Student: The target is a PLAT domain-containing protein from Rhodospirillales: MGKNMFKKILIGMVCLMLFSSSGSASGKFLLNDYSLAVEELSSDGIYKTYSFSYNGSSIGEITSIDLSVRKIQRDKKDNFYFVFAATTGGSGCSEVILVISVTDGQYNLSPSIYFCGGLENAEYIENLDGLYLDGADRSDQKIHYYVNNIGKVKASETEFVENPFF

The starting nanobody, numbered sequentially, is: QVQLQESGGGLVQAGGSLRLSCAVSGSSSTFNIMGWYRQAPGKQREFVASITIFEVASYRDSVKGRFTISRDNAKNTVYLQMNSLKPEDTAVYYCNADQDFIFSRGFPQTYWGQGTQVTVSS

In silico complex, binder last:
């Protein structure tokens, strides 16, 4: 019991400082007693394949031109949010966003979130109790998404001023 | 095999309306964004409208207010309601759908329909 408590405290402190340099998505993120890891497995021309694992178990792969971490957020309840941006190179959309949240020791995945004009901001808003994503569509119209702690998503053409799931 | 089938094209007088439909078959995959493009003879294919699975719509400036895109996620079908049609809207209209590649196997994939002719007479 003492060793586990000590390990929890140390891991929690280290989590705030374990981010891959230069904006690369590859790395291992320690989240109290849990870990999220992203590894580049291979490359094929301009595309790279990234493997995601949670506590050592695979949760999926992404193949894209690039993958970056745009935000890492810890809330007051020790929930964690990761905003990954995959660059596709397709004619349709420049970026596709995946949000991974960790709540109560469980990871949650958002659906893919498309910003065809690019993601402009990712911000956790405490009084909305969620992650707020702002960006543009193909015509540079502003698009707003809200992502809660279990990966549920709402979209709006106007800024959110309250929790849309409350 | 994923196939996109457009319908609803035809000949219409200026000021008239048409409703295009595009049904996707042959896949249980999620299509996070679907759209409409058009191509007039001798011109490059151009964007008309798109809609995400969250029903966020985007439009080419020249069709805003006249065209409305919508989708039925249960039927994997996208629609384009075209009102106040003008001769410059004459083109072959193509639908497309982007396959979700996040945590799927493979590369980003866009599927295209064969097109439906829209002709707007003066």
């Amino acid at each position: 019991m003492g060793k586990n408590m000590f390990k929890k405290i140390l891991i929690g402190m280290v989590c705030l400082m374990l981010f891959s340099s230069s904006g690369s998505a590859s790395g291992k993120f320690l989240l109290n007693d849990y870990s999220l890891a992203v590894e580049e497995l291979s490359s094929d021309g301009i595309y790279k394949t990234y493997s995601f694992s949670y506590n050592g178990s695979s949760i999926g792969e992404i193949t894209s031109i690039d993958l970056s971490v745009r935000k890492i957020q810890r809330d007051k309840k020790d929930n964690f949010y990761f905003v990954f941006a995959a660059t596709t190179g397709g004619s349709g959309c420049s970026e596709v966003i995946l949000v991974i949240s960790v709540t109560d020791g469980q990871y949650n995945l958002s659906p893919s979130i498309y910003f065809c004009g690019g993601l402009e901001n990712a911000e956790y808003i405490e009084n909305l109790d969620g992650l707020y994503l702002d960006g543009a569509d193909r015509s540079d119209q502003k698009i707003h998404y809200y992502v809660n702690n279990i990966g549920k998503v709402k979209a709006s053409e106007t800024e959110f001023v309250e929790n849309p799931f409350f | 095999q994923v196939q996109l089938q457009e319908s609803g094209g035809g000949l219409v007088q200026a000021g008239g309306s048409l409703r295009l439909s595009c049904a996707v078959s042959g896949s249980s995959s999620t299509f996070n964004i679907m759209g409409w493009y058009r191509q007039a003879p001798g011109k490059q294919r151009e964007f008309v409208a798109s809609i995400t699975i969250f029903e966020v719509a985007s439009y080419r400036d020249s069709v805003k207010g006249r065209f409305t895109i919508s989708r039925d996620n249960a039927k994997n079908t996208v629609y384009l309601q075209m009102n106040s049609l003008k001769p410059e809207d004459t083109a072959v209209y193509y639908c497309n759908a982007d396959q979700d590649f996040i945590f799927s196997r493979g590369f980003p994939q866009t599927y295209w329909g064969q097109g439906t002719q829209v002709t707007v007479s003066s």

Tutor: All structures and binding changes here are computed predictions, not laboratory measurements.

Student: Good or bad for predicted binding: the nanobody substitutions Ile33 to Trp, Tyr59 to Val and Ile102 to Thr?

Tutor: Very bad, with no reliable pose. Originally, Ile33 meets the target's Tyr114, Tyr59's backbone hydrogen-bonds to its Ser139, and Ile102 lies against its Ile62, Val96 and Leu98. Polar threonine may suit that greasy patch poorly, but no substitution is isolated.

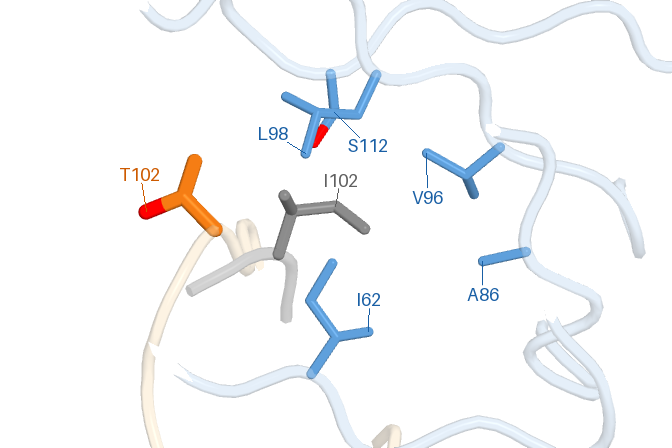
Ile102 to Thr near Ile62, Val96 and Leu98, with the old side chain gray, the new orange and target residues blue. These views use one predicted model apiece and draw its polar contacts as dashes; the discussion ignores those that don't recur across predictions.

Student: Is weaker binding predicted for Ser58 to Phe with Phe103 to Leu?

Tutor: Yes, predicted binding is far weaker, and the pose is again uncertain. Ser58 hydrogen-bonds to target Asp137 and Ser139, which a phenylalanine side chain cannot do. Phe103, in CDR3, covers target Phe52, Ile59 through Ile62, Leu98 and Leu109, a pocket leucine may underfill.

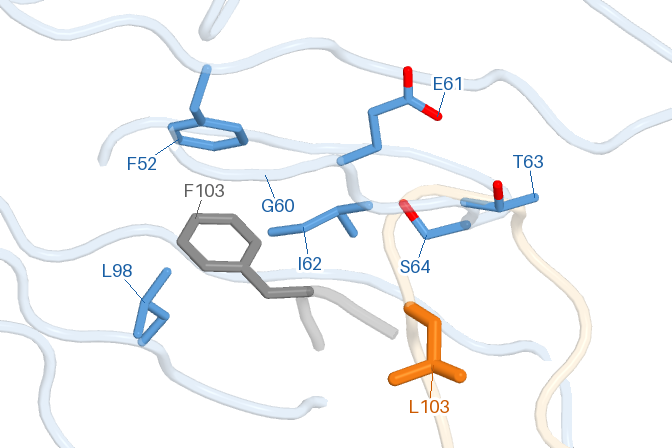
Phe103 to Leu, overlaid on the earlier pose, near target Phe52, Ile62 and Leu98.

Student: Does Asn32 to Ser with Phe54 to Tyr raise, lower or preserve predicted binding?

Tutor: It lowers it sharply, leaving no trustworthy placement. Serine may not reach Asn32's hydrogen-bond partner, target Ser112, while tyrosine adds a hydroxyl to a largely nonpolar contact with target Pro111, Tyr145 and Val153.

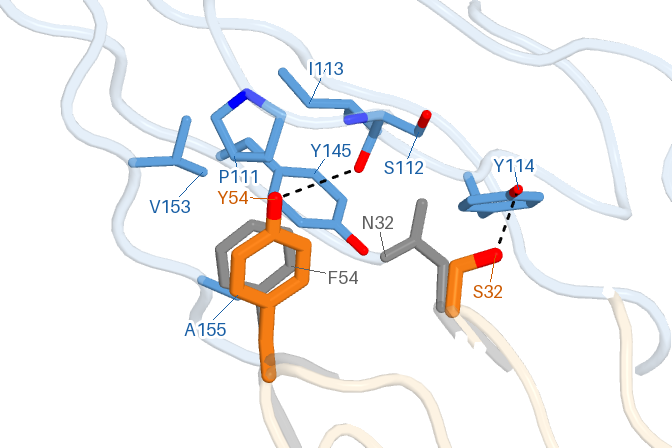
Phe54 to Tyr and Asn32 to Ser near target Pro111, Ser112 and Tyr145.

Student: Is Phe107 to Arg expected to enhance or reduce affinity?

Tutor: To enhance it, so this mutant becomes the template for further substitutions. Arginine keeps phenylalanine's packing against target Tyr47 and Thr63 and adds a salt bridge to Asp44, the likely source of the gain.

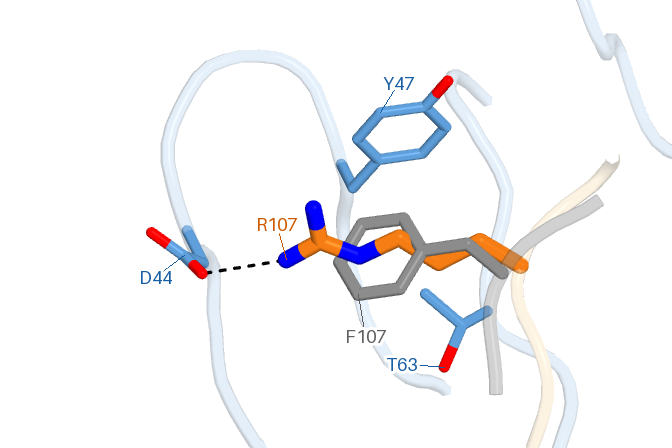
Phe107 to Arg beside target Asp44, Tyr47 and Thr63.

Student: Does Asp98 to Glu weaken or strengthen the modelled association?

Tutor: It weakens it, and the template stays. Both acids rest against target Tyr114, and Arg107 even gains a hydrogen bond to target Asp44's backbone, so the contacts don't explain the loss.

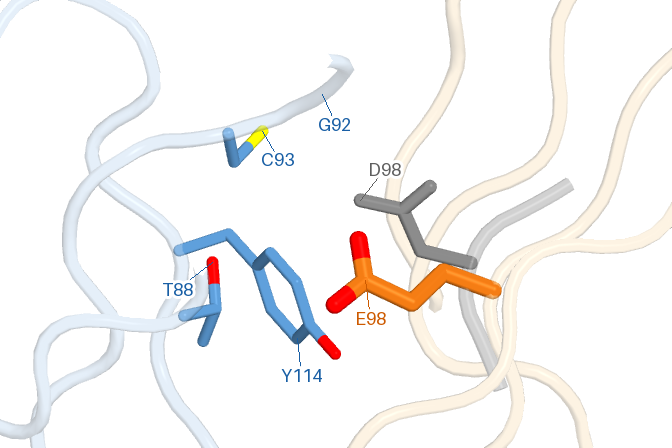
Asp98 to Glu near target Thr88, Cys93 and Tyr114.

Student: Is Ile102 to Trp with Phe103 to Leu good or bad for predicted binding?

Tutor: Bad. Trp102 reaches target Phe52 and Leu109, formerly Phe103's partners, while Leu103 holds no lasting contact. The binder's Tyr37 also loses its hydrogen bond to target Arg138. Tryptophan seems to occupy the pocket without replacing everything lost.

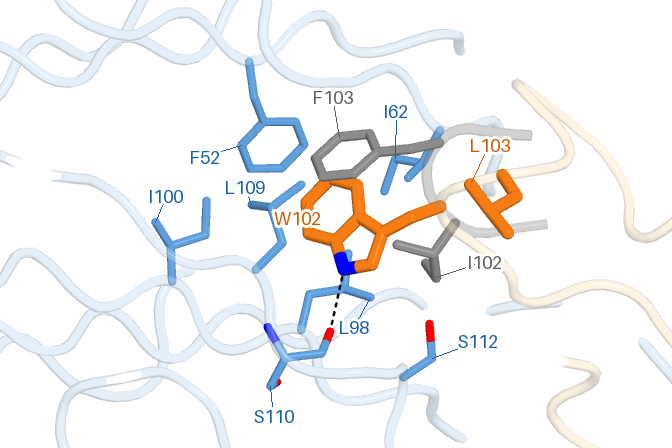
Ile102 to Trp and Phe103 to Leu near target Phe52, Leu98 and Leu109.

Student: Is the Ile33 to Met mutant expected to bind less well than the template?

Tutor: Yes, weaker binding is predicted. Methionine still meets target Tyr114, but Ile102 shifts from target Val96 toward Ser112, and Pro108 leaves target Tyr47 and Thr88. This CDR1 change may unsettle CDR3's packing.

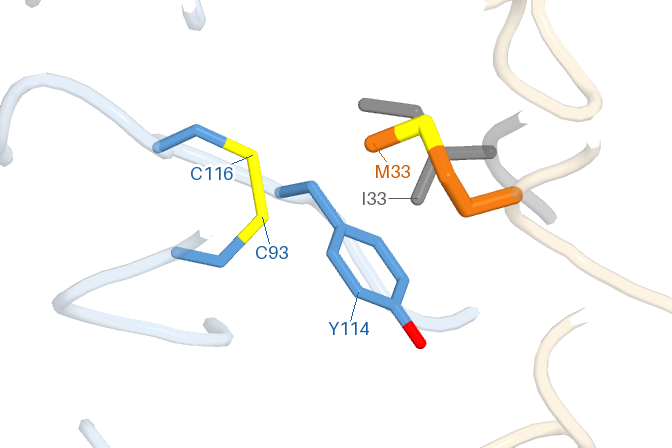
Ile33 to Met near target Cys93, Tyr114 and Cys116.

Student: What happens to predicted binding with Asp98 to Glu, Phe101 to Lys and Ile102 to Phe?

Tutor: It rises, and all three enter the template. Phe102 takes over Phe101's seat on target Ile62, Ala86, Thr88 and Val96, while Lys101 only grazes Glu61. Glu98 moves from target Tyr114 to hydrogen-bond with Ser91, and Asp100 gains a bond to Tyr114. Since Glu98 alone is unfavorable, its value apparently depends on the surrounding loop.

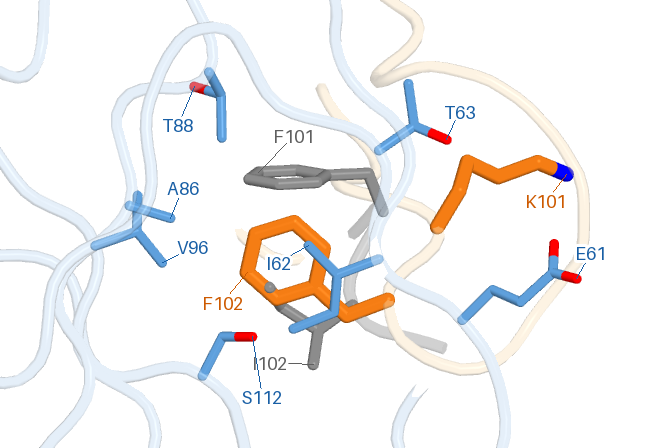
Ile102 to Phe and Phe101 to Lys near target Glu61, Ile62, Thr88 and Val96.

Student: Is Phe54 to Leu with Asp100 to Glu expected to enhance or reduce affinity?

Tutor: To reduce it greatly. Leu54 keeps target Tyr145 and Val153 but loses Pro111. Glu100 keeps the hydrogen bond to target Tyr114, loses the one to Ser112 and touches nonpolar Val96. Either misfit could matter.

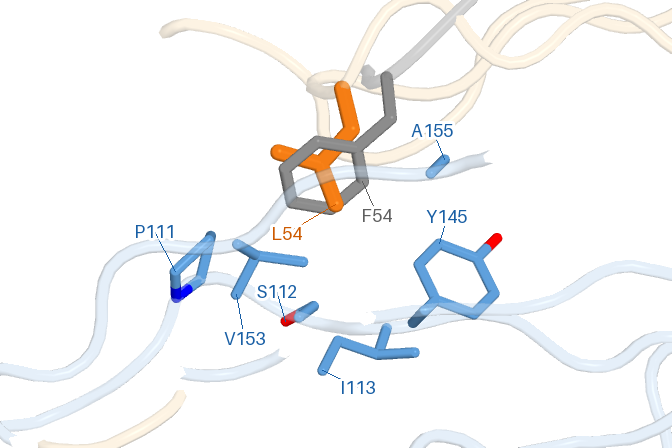
Phe54 to Leu near target Pro111, Tyr145 and Val153.

Student: Does Arg105 to Pro weaken or strengthen the predicted association?

Tutor: Neither, and the template keeps arginine. Neither residue makes persistent contact with the target, which probably explains the tolerance.

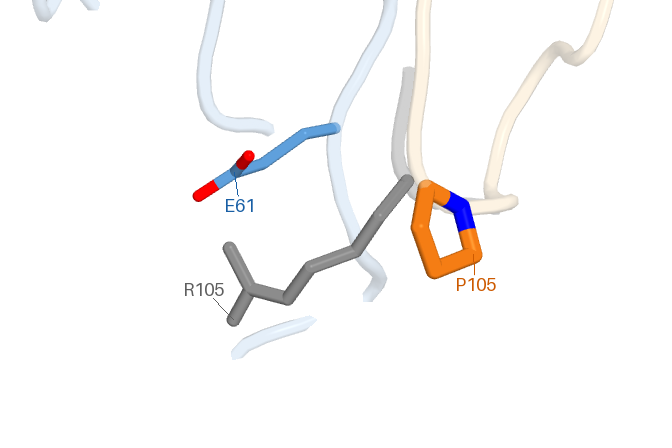
Arg105 to Pro near target Glu61.

Student: Good or bad for modelled binding: Ile33 to Leu with Thr52 to Asp?

Tutor: Good, and both join the template. Leu33 preserves the contact with target Tyr114. In CDR2, Thr52 only brushes target Tyr114 and Tyr145, whereas Asp52 hydrogen-bonds to Tyr145. A carboxylate suits a tyrosine hydroxyl, though the two substitutions share the credit.

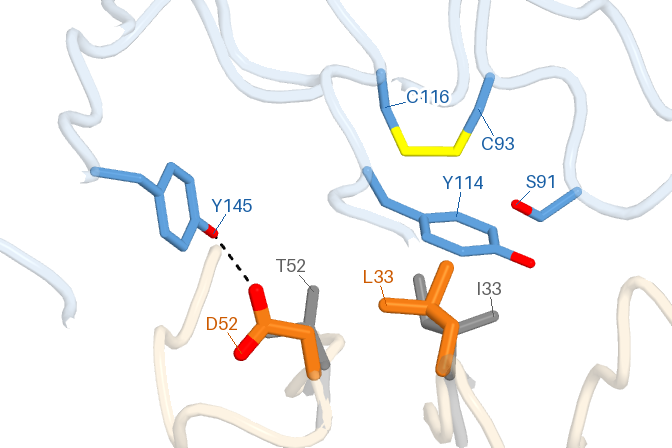
Ile33 to Leu and Thr52 to Asp near target Tyr114 and Tyr145.

Student: Is weaker binding expected from Phe54 to Leu with Arg107 to Pro?

Tutor: Yes, predicted binding is much weaker. The smaller Leu54 loses target Ile113, and Pro107 keeps Tyr47 but loses Thr63. Arg107's salt bridge is already absent in this template, so reduced packing is the likelier explanation.

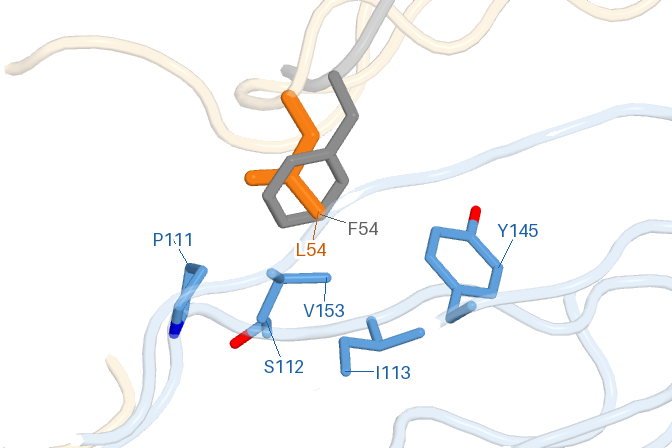
Phe54 to Leu near target Pro111, Ile113 and Tyr145.

Student: Does Phe103 to Gly with Thr110 to Asp raise, lower or preserve predicted binding?

Tutor: It lowers it steeply. Glycine only skims Phe103's pocket, and the backbone hydrogen bond to target Glu61 disappears. Phe102 partly moves in, while Glu98 loses its bonds to target Ser91. Position 110 has little contact either way, so the missing ring is the main suspect.

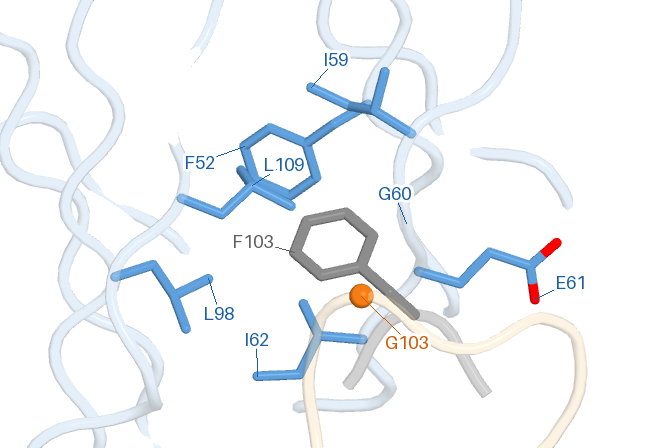
Phe103 to Gly near target Phe52, Glu61, Leu98 and Leu109.

Student: What is the expected effect on affinity of Asp100 to Phe, Phe103 to Gly and Pro108 to Phe?

Tutor: A large reduction. Phe100 gives up aspartate's bond to target Tyr114 and takes Phe102's patch, while Phe102 slides toward the vacated pocket. Gly103 keeps only the backbone bond to target Glu61, and Phe108 loses target Tyr47. Rings elsewhere apparently don't restore the original fit.

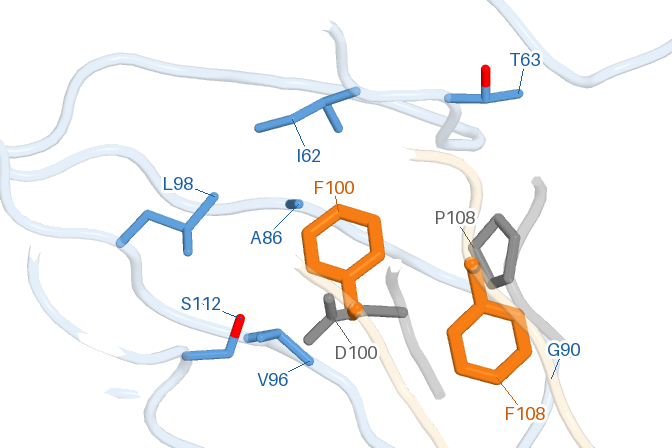
Asp100 to Phe and Pro108 to Phe near target Ile62, Gly90 and Val96.

Student: Does Asp100 to Glu with Phe102 to Val weaken or strengthen the computed association?

Tutor: It weakens it greatly. Glu100 bonds to target Ser112 but not Tyr114. Valine, much smaller than phenylalanine, retains only target Ile62, leaving Ala86, Thr88 and Val96.

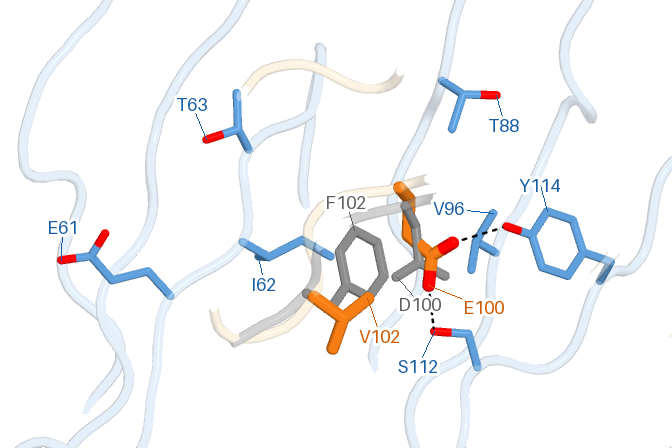
Phe102 to Val and Asp100 to Glu near target Ile62, Val96 and Ser112.

Student: Is Pro108 to Phe, alone, good or bad for predicted binding?

Tutor: Very bad. The ring leaves proline's partner, target Tyr47, for Ile62 and Val96, where Phe102 already sits. Phe102 loses target Thr88, and Asp100 its bond to target Tyr114. Crowding or the loss of proline's rigidity may distort the loop.

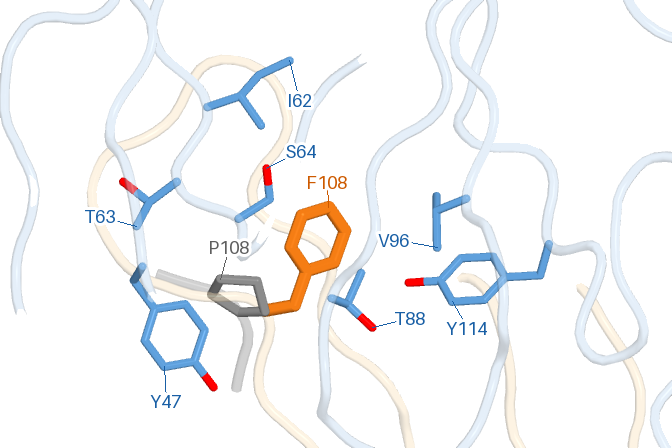
Pro108 to Phe near target Tyr47, Ile62, Thr88 and Val96.

Student: Is the mutant with Leu33 to Glu and Pro108 to Asp expected to bind less well than the template?

Tutor: Yes, far weaker binding is predicted, and no dependable pose emerges. Acids replace nonpolar residues that lie against target Tyr114, and Tyr47 and Thr88, respectively. Burying those charges is probably costly.

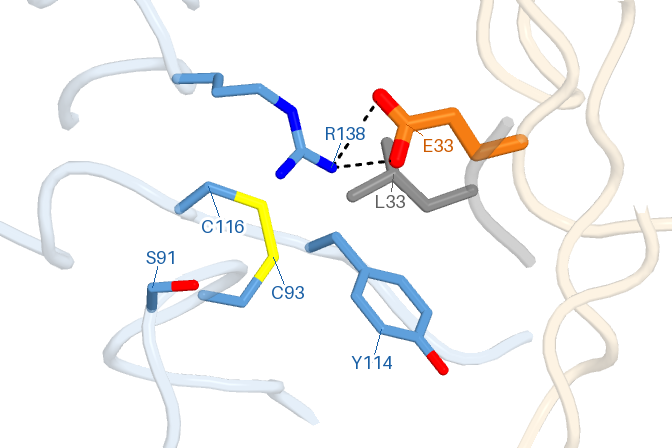
Leu33 to Glu near target Cys93, Tyr114 and Cys116.

Student: Which design is best overall?

Tutor: The template carrying Leu33, Asp52, Glu98, Lys101, Phe102 and Arg107, with a confidently modelled interface and far better predicted binding than the start: QVQLQESGGGLVQAGGSLRLSCAVSGSSSTFNLMGWYRQAPGKQREFVASIDIFEVASYRDSVKGRFTISRDNAKNTVYLQMNSLKPEDTAVYYCNAEQDKFFSRGRPQTYWGQGTQVTVSS

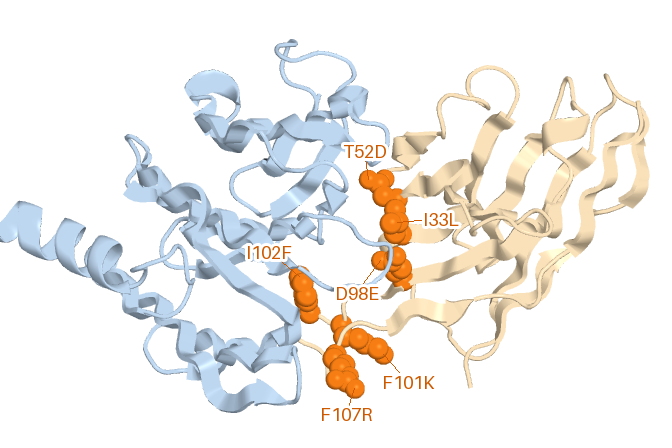
The final complex, with the target pale blue, the binder pale orange and side chains differing from the start as orange spheres.

Student: What does this target want from a binder?

Tutor: The predictions favor phenylalanines on three hydrophobic patches: binder position 103 at target Phe52, Leu98 and Leu109; 102 at Ile62, Ala86 and Val96; and 54 at Pro111, Tyr145 and Val153. Every mutant replacing Phe54 or Phe103 fares worse, though always with other substitutions present.

Around these, they favor hydrogen-bonding side chains: Asp100 for target Ser112 and Tyr114, Asp52 for Tyr145, Ser58 for Asp137 and, with Lys101 and Phe102 present, Glu98 for Ser91. They also favor Arg107 and Pro108 against target Tyr47, and a branched nonpolar residue at 33 against Tyr114. Position 105 tolerates proline. They argue against shrinking the aromatic anchors, lengthening Asp100, adding bulk at 108 or placing acids at nonpolar contacts.